# Mutating a nanobody against an Erwiniaceae pentapeptide repeat-containing protein

Target, a pentapeptide repeat-containing protein from Erwiniaceae (possibly one domain): MTQSLLDITLRDHKCWLRTQGKQGKRADFSFMKLEGASLCHADLRGAVLIGADLNDTDFSGADLRGAILTFASLKNACFADADLRQSNLQGANMTHAYLATALLDGADMKGMRTEGAKLPGKVVKREVCITVIGITLSKR

Starting nanobody binder, numbered sequentially along the chain: QVQLVESGGGLVRTGGSLRLSCAASGSISRNYIAKWYRQAPGLQREWIATIMRKGKASYASSVEGRFTGSRENEETVYLYLNNLEPEDTAVYYCEVIDRDEAETYWGQGTQVTVSS

The two are predicted to dock like this:
């Protein structure tokens, strides 16, 4: 699926949300191949993504409240600042996914695979950061 | 702490091209995502590109086919802006998500101005 087709589907879904189902079409990506897609900042509330291939997908800032991601493959996906509250993540493969800043309250995570994933932690006091001049890259 | 520095902005005529770069002032792991945003005066910040690991990139439909994002040697992220139009005038920002360190960095932006 191209990014342009994805944008059209999301536009229809937004209409569906805004009109409480009277117009537009609920997004349904079940079993679709969406590897490497960008869904950042998308309004995906209540979207259906059952069994979708979403590996390497950018969900940064997406609103996924109530979304159905049951058995989706989400390896290496990025959920930075995404809202996954009340979502269904049963059996989802989150191997190496980035969830550290995601909201997960009320999400159903039974059977979710999390090897290498960065999960949300407890609230921690931040230290004051200082600017460092210089560039060093780590290969690991 | 790592700081991102965008560069390569400037004034260009319609139809022109620019190359923006985003470099880190410190160590960033290879397991990062780079993203580009822009903000025109009086408008909300707009996502324009995501460069995932291994050079996988996706683009907003407003720039698809004209802009190309790339990662080079894990040190610098580029955004190539081609066939620029006055509507592309904005401050361009990069964001880097270091997935191993669980850190997110933003640059201060670089101005792109496209004249008629």

All structures and binding effects here are model predictions, and experiments might show something different.

## 1. Positions 53 and 97

Problem: With the starting binder as parent, what follows from mutating R to Y at position 53 (CDR2) and I to S at position 97 (CDR3)?

Solution: The mutant ranks lower. In the parent, R53 forms a salt bridge with target D56, and I97 rests against target Y98. Tyrosine lacks the charge and serine offers little nonpolar surface, so either could be responsible, but the mutant cannot be placed reliably.

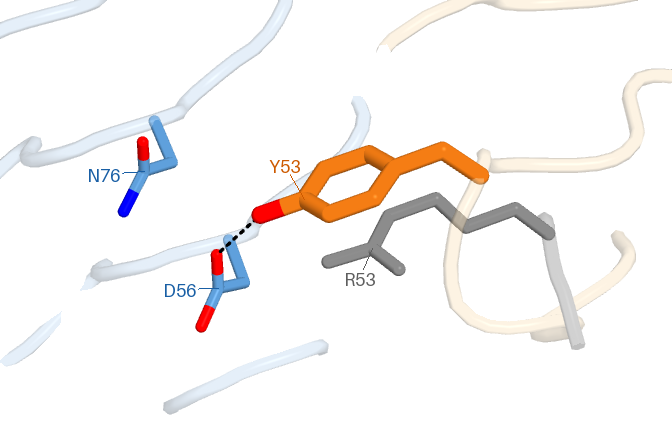
R to Y at position 53, with the old side chain gray, the new one orange, and target D56 and N76 blue. Dashes in these pictures mark polar contacts in a single prediction; a bond that most other predictions lack is treated as absent in the text.

## 2. Positions 35 and 50

Problem: How does the binder fare with K to G at position 35 (CDR1) and T to G at position 50 (CDR2)?

Solution: The modelled interface deteriorates, leaving no dependable pose. The parent's K35 pairs with target D58 and hydrogen-bonds to target S60, while its T50 also hydrogen-bonds to D58. Glycine has no side chain, so this polar network presumably disappears.

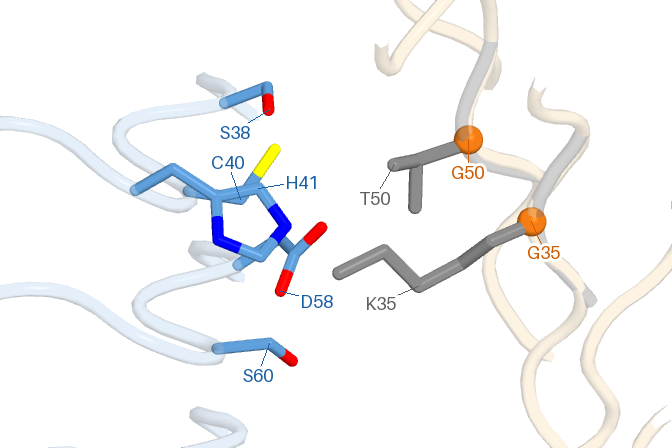
K to G at position 35 and T to G at position 50, overlaid on the parent's pose near target D58 and S60.

## 3. Positions 50 and 53

Problem: What about T to S at position 50 and R to K at position 53, both in CDR2?

Solution: This pair is predicted to weaken binding. Serine keeps a hydroxyl for target D58, and lysine a positive charge for target D56. Side-chain shape may therefore matter, perhaps through threonine's methyl group, although the new contacts are uncertain.

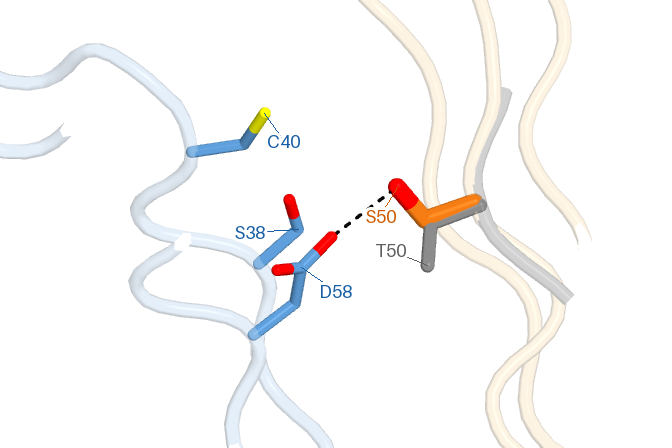
T to S at position 50, beside target S38, C40 and D58.

## 4. Positions 50 and 97

Problem: Where does a mutant with T to K at position 50 and I to F at position 97 rank?

Solution: It ranks below the parent. Lysine could in principle pair with target D58, and phenylalanine stack on target Y98, but no trustworthy pose emerges. The larger side chains may not fit where threonine and isoleucine sit.

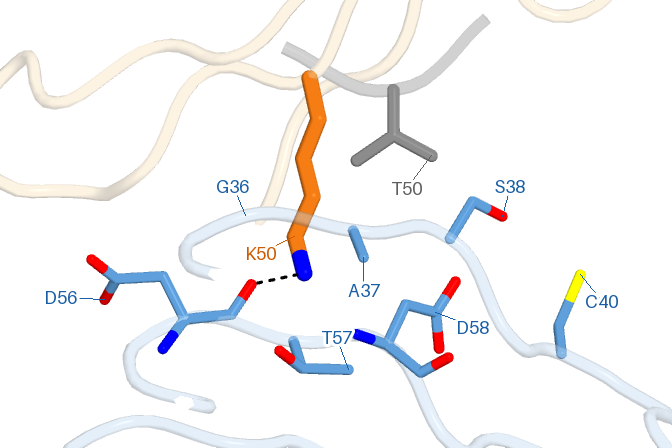
T to K at position 50, among target S38, C40, D56 and D58.

## 5. Positions 29 and 99

Problem: What is the effect of S to A at position 29 (CDR1) with R to V at position 99 (CDR3)?

Solution: By the score, the mutant is inferior. Binder S29 only grazes target R140, whereas R99 hydrogen-bonds to the backbone of target N76 and lies against target Y98. Valine may be too short to cover that surface, but its placement is unresolved.

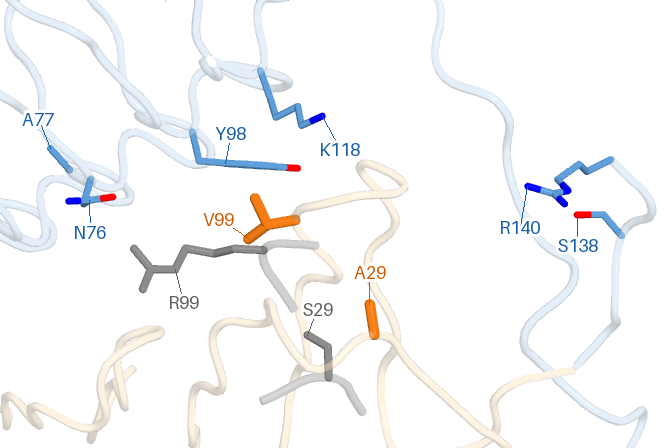
R to V at position 99 and S to A at position 29, with target N76, Y98 and R140.

## 6. Positions 33 and 52

Problem: What happens with I to L at position 33 (CDR1) and M to N at position 52 (CDR2)?

Solution: The modelled interface improves greatly, and this mutant becomes the parent. L33 keeps isoleucine's contact with target C78. Where M52 presses on target D56, the smaller N52 only brushes it and target G36.

The binder shifts: its K54 gains salt bridges with target E35 and D56, its R53 gains a hydrogen bond to target N76, and its K56 loses a salt bridge with E35. Removing methionine may give K54 access to the acidic patch, though neither mutation is tested alone.

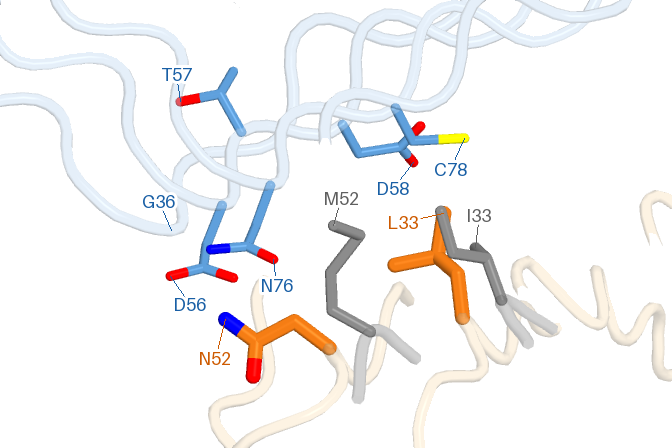
M to N at position 52 and I to L at position 33, with target G36, D56 and C78.

## 7. Positions 35 and 100

Problem: How does this parent respond to K to Y at position 35 and D to Q at position 100 (CDR3)?

Solution: Predicted binding weakens sharply, and the pose is uncertain. Tyrosine cannot reproduce K35's salt bridge with target D58, a plausible cause. Binder D100 reaches target K118 through its backbone, a bond glutamine could keep if the loop holds its shape.

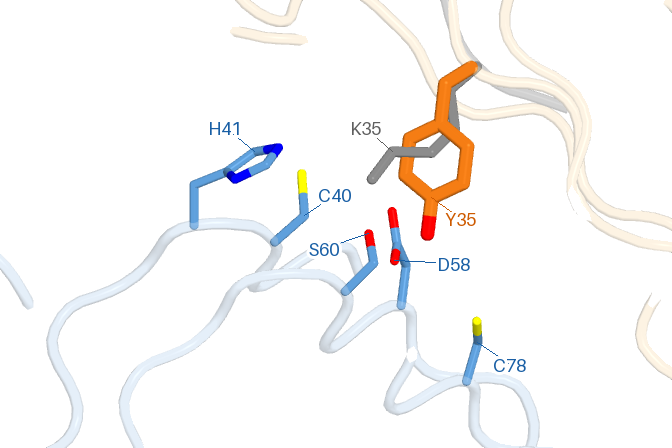
K to Y at position 35, overlaid on the parent's pose beside target C40, D58 and S60.

## 8. Positions 52 and 100

Problem: What comes of N to E at position 52 and D to E at position 100?

Solution: The mutant ranks far lower and has no reliable placement. Binder N52 sits near target D56, so a long acidic replacement may be repelled. At position 100, which bonds to target K118, the side chain lengthens but keeps its charge.

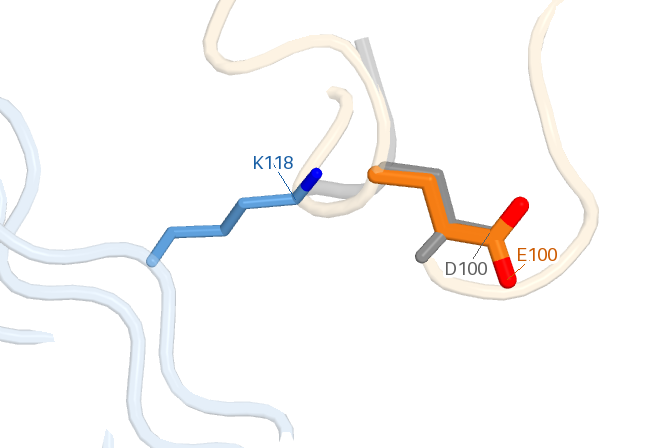
D to E at position 100, overlaid on the parent's pose near target K118.

## 9. Positions 53 and 56

Problem: How do R to F at position 53 and K to P at position 56 (CDR2) affect the design?

Solution: The modelled interface deteriorates badly. Phenylalanine cannot make R53's polar bonds to target D56 and N76. Proline replaces a residue that hydrogen-bonds to the backbone of target E35, and may distort the loop. Without a credible pose, both explanations remain tentative.

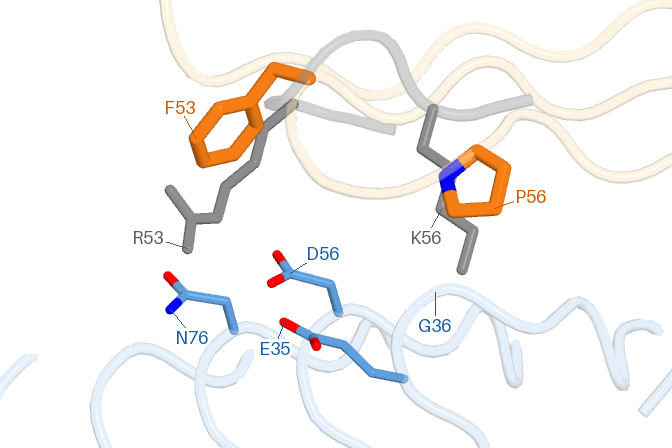
R to F at position 53 and K to P at position 56, overlaid on the parent's pose near target E35, D56 and N76.

## 10. Positions 35 and 102

Problem: What results from K to S at position 35 and A to V at position 102 (CDR3)?

Solution: The result is far inferior by the score. S35 keeps none of lysine's contacts with target C40, D58 and S60. The binder moves, losing contacts that include the hydrogen bond from its Y37 to target H41. V102 retains alanine's packing against target Y98 and adds target K118, so the missing lysine seems the likelier cause.

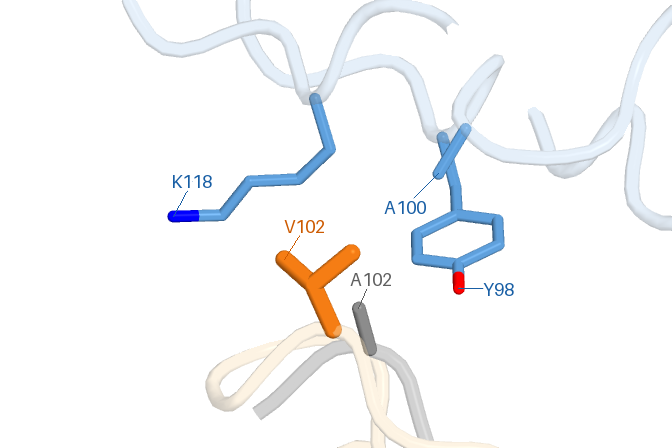
A to V at position 102, with target Y98, A100 and K118.

## 11. Positions 53 and 103

Problem: What is predicted for R to E at position 53 and E to G at position 103 (CDR3)?

Solution: Binding is predicted to weaken greatly, with no clear pose. Reversing the charge at position 53 could turn attraction to target D56 into repulsion. Binder E103 hardly meets target Y98, though glycine might loosen CDR3.

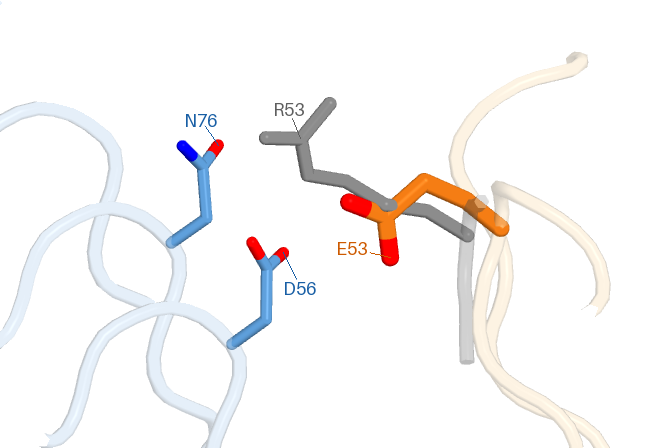
R to E at position 53, overlaid on the parent's pose beside target D56 and N76.

## 12. Positions 32 and 99

Problem: How does Y to R at position 32 (CDR1), with R to M at position 99, compare with the parent?

Solution: It ranks higher, and both mutations are carried forward. Neither residue at position 32 contacts the target steadily. M99 gives up arginine's hydrogen bonds to the backbone of target N76 and H96, and lies against target C78 and Y98. Binder I97 also reaches C78, and binder E64 bonds to target S4. A flexible nonpolar chain plausibly suits this cysteine and aromatic ring, although position 32 may contribute indirectly.

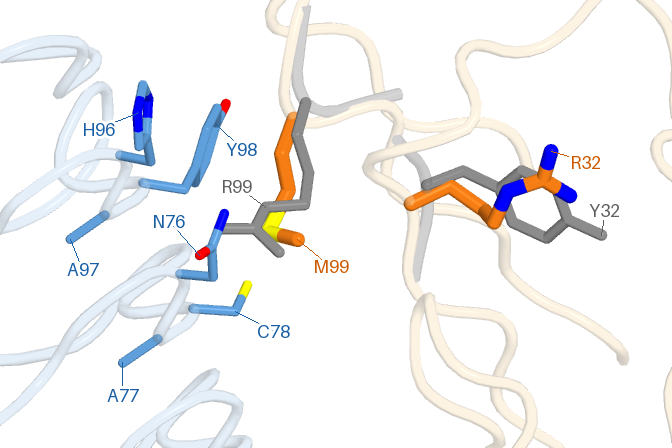
R to M at position 99 and Y to R at position 32, with target N76, C78 and Y98.

## 13. Positions 52 and 56

Problem: What follows from N to D at position 52 and K to H at position 56?

Solution: The modelled interface deteriorates. D52 gains a hydrogen bond to target S38 but brings its negative charge close to target D58. H56 rests on S38, in place of lysine's contacts with target E35 and G36. In the shifted pose, binder K35 trades its salt bridge with D58 for one with target D81. Repulsion may drive this rearrangement.

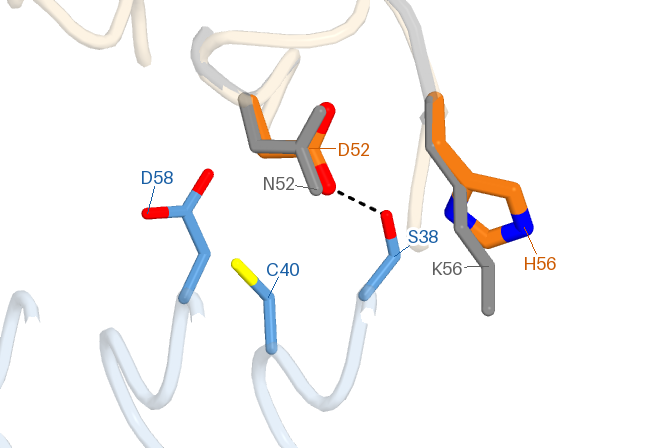
N to D at position 52 and K to H at position 56, with the parent overlaid on the new pose near target S38, C40 and D58.

## 14. Positions 54 and 99

Problem: Where do K to R at position 54 (CDR2) and M to L at position 99 leave the design?

Solution: It ranks far lower. R54 keeps the salt bridge with target D56 but not the one with target E35. L99 still meets target C78 and Y98, while binder I97 loses C78. These modest changes do not readily explain so large a drop.

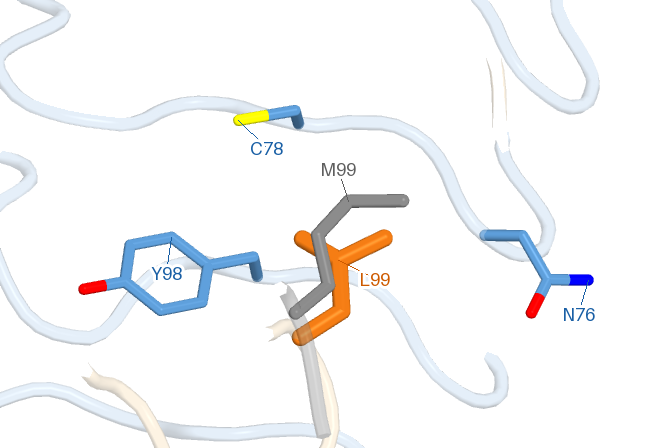
M to L at position 99, with target N76, C78 and Y98.

## 15. Positions 50 and 58

Problem: What happens with T to L at position 50 and S to A at position 58 (CDR2)?

Solution: Much weaker binding is predicted. L50 still touches target D58 but lacks threonine's hydrogen bond, and binder K35 loses contact with target C40. Of serine's several glancing contacts, A58 keeps only target G36. Placing a nonpolar group against the D58 carboxylate may be the main cost.

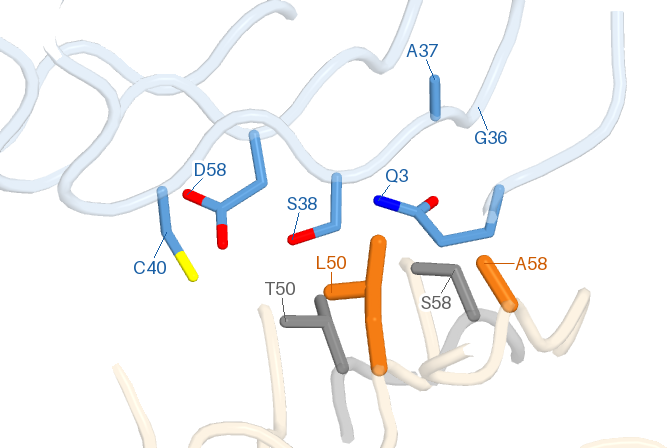
T to L at position 50 and S to A at position 58, with target G36, C40 and D58.

## 16. Positions 54 and 56

Problem: How does the binder fare with K to R at position 54 and K to D at position 56?

Solution: This mutant is inferior by the score. R54 contacts target G36 instead of pairing with target E35 and D56, and the new aspartate loses lysine's hold on the target. The pose shifts, separating binder K35 from target D58. A less positive CDR2 probably suits this acidic surface less well.

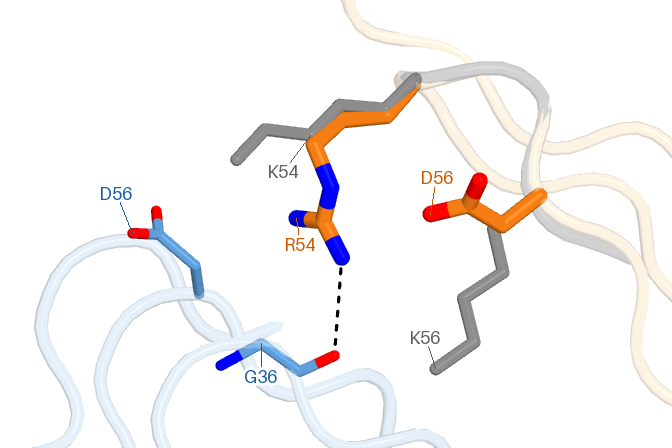
K to R at position 54 and K to D at position 56, with the parent overlaid on the new pose near target G36 and D56.

## 17. Positions 53 and 59

Problem: What is the effect of R to T at position 53 and Y to H at position 59 (CDR2)?

Solution: The ranking is essentially unchanged, and the parent stays. T53 only skims target D56 and loses arginine's bond to target N76, while binder K54 loses its bridge to target E35. Position 59 grazes target Q3 either way. The contacts do not explain this tolerance, which suggests that R53's salt bridge is dispensable in this setting.

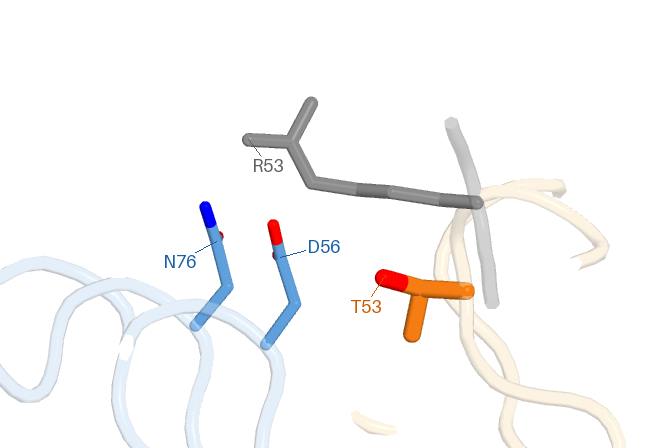
R to T at position 53, with target D56 and N76.

## 18. Positions 101 and 102

Problem: What comes of E to L at position 101 and A to V at position 102, both in CDR3?

Solution: The modelled interface improves, and both mutations are kept. Position 101 has no steady target contact before or after. Whereas A102 scarcely reaches target Y98, V102 packs against it and target K118. Binder I97 gains target A80, while binder E64 loses its bond to target S4. Valine's extra nonpolar surface is a plausible cause, but its effect is not isolated.

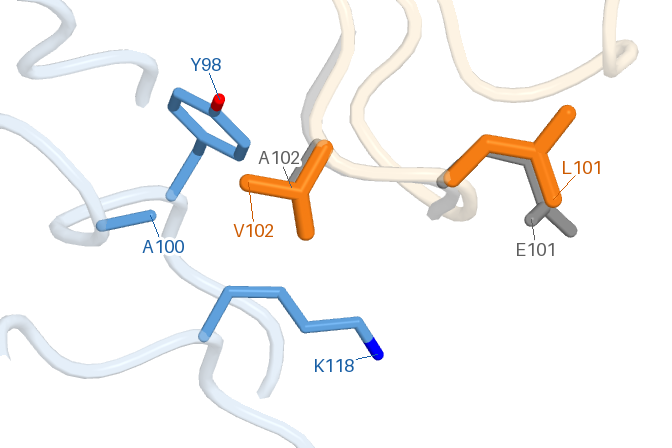
A to V at position 102 and E to L at position 101, with target Y98, A100 and K118.

## The resulting design

Mutant 18 is the best overall, ranking far above the start with a confidently predicted interface. It combines the mutations of mutants 6, 12 and 18.

Final sequence: QVQLVESGGGLVRTGGSLRLSCAASGSISRNRLAKWYRQAPGLQREWIATINRKGKASYASSVEGRFTGSRENEETVYLYLNNLEPEDTAVYYCEVIDMDLVETYWGQGTQVTVSS

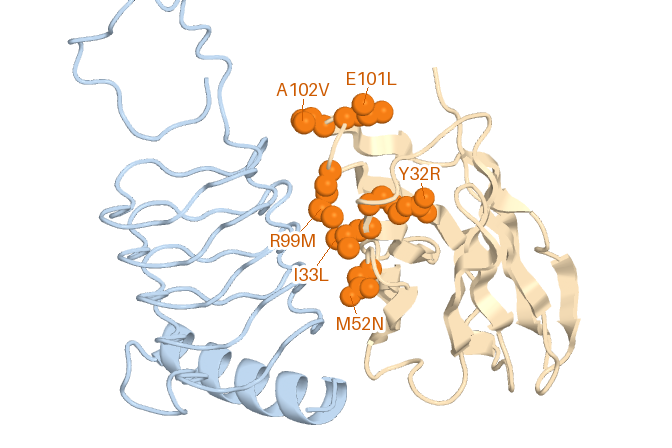
The final complex, with the target pale blue, the binder pale orange, and side chains that differ from the start as orange spheres.

## What this target wants from a binder

The predictions favor positive and polar side chains facing the target's acidic residues: binder K35 and T50 at target D58, and binder K54 at target E35 and D56. Nearby, they favor a small neutral asparagine at binder position 52 and lysine at 56. Binder R53 pairs with target D56, although threonine is tolerated in one pairing.

Around target C78 and Y98, they favor nonpolar packing from binder L33, I97, M99 and V102. Framework residues Y37, W47 and S61 also contact the target, but no mutant tests them.

The predictions disfavor replacing K35 or T50, putting acidic residues at binder positions 52, 53 or 56, and placing aromatic rings at 53. Even the conservative arginine at 54 appears only in lower-ranked mutants. Because every mutant carries two mutations, these preferences for individual positions remain inferences.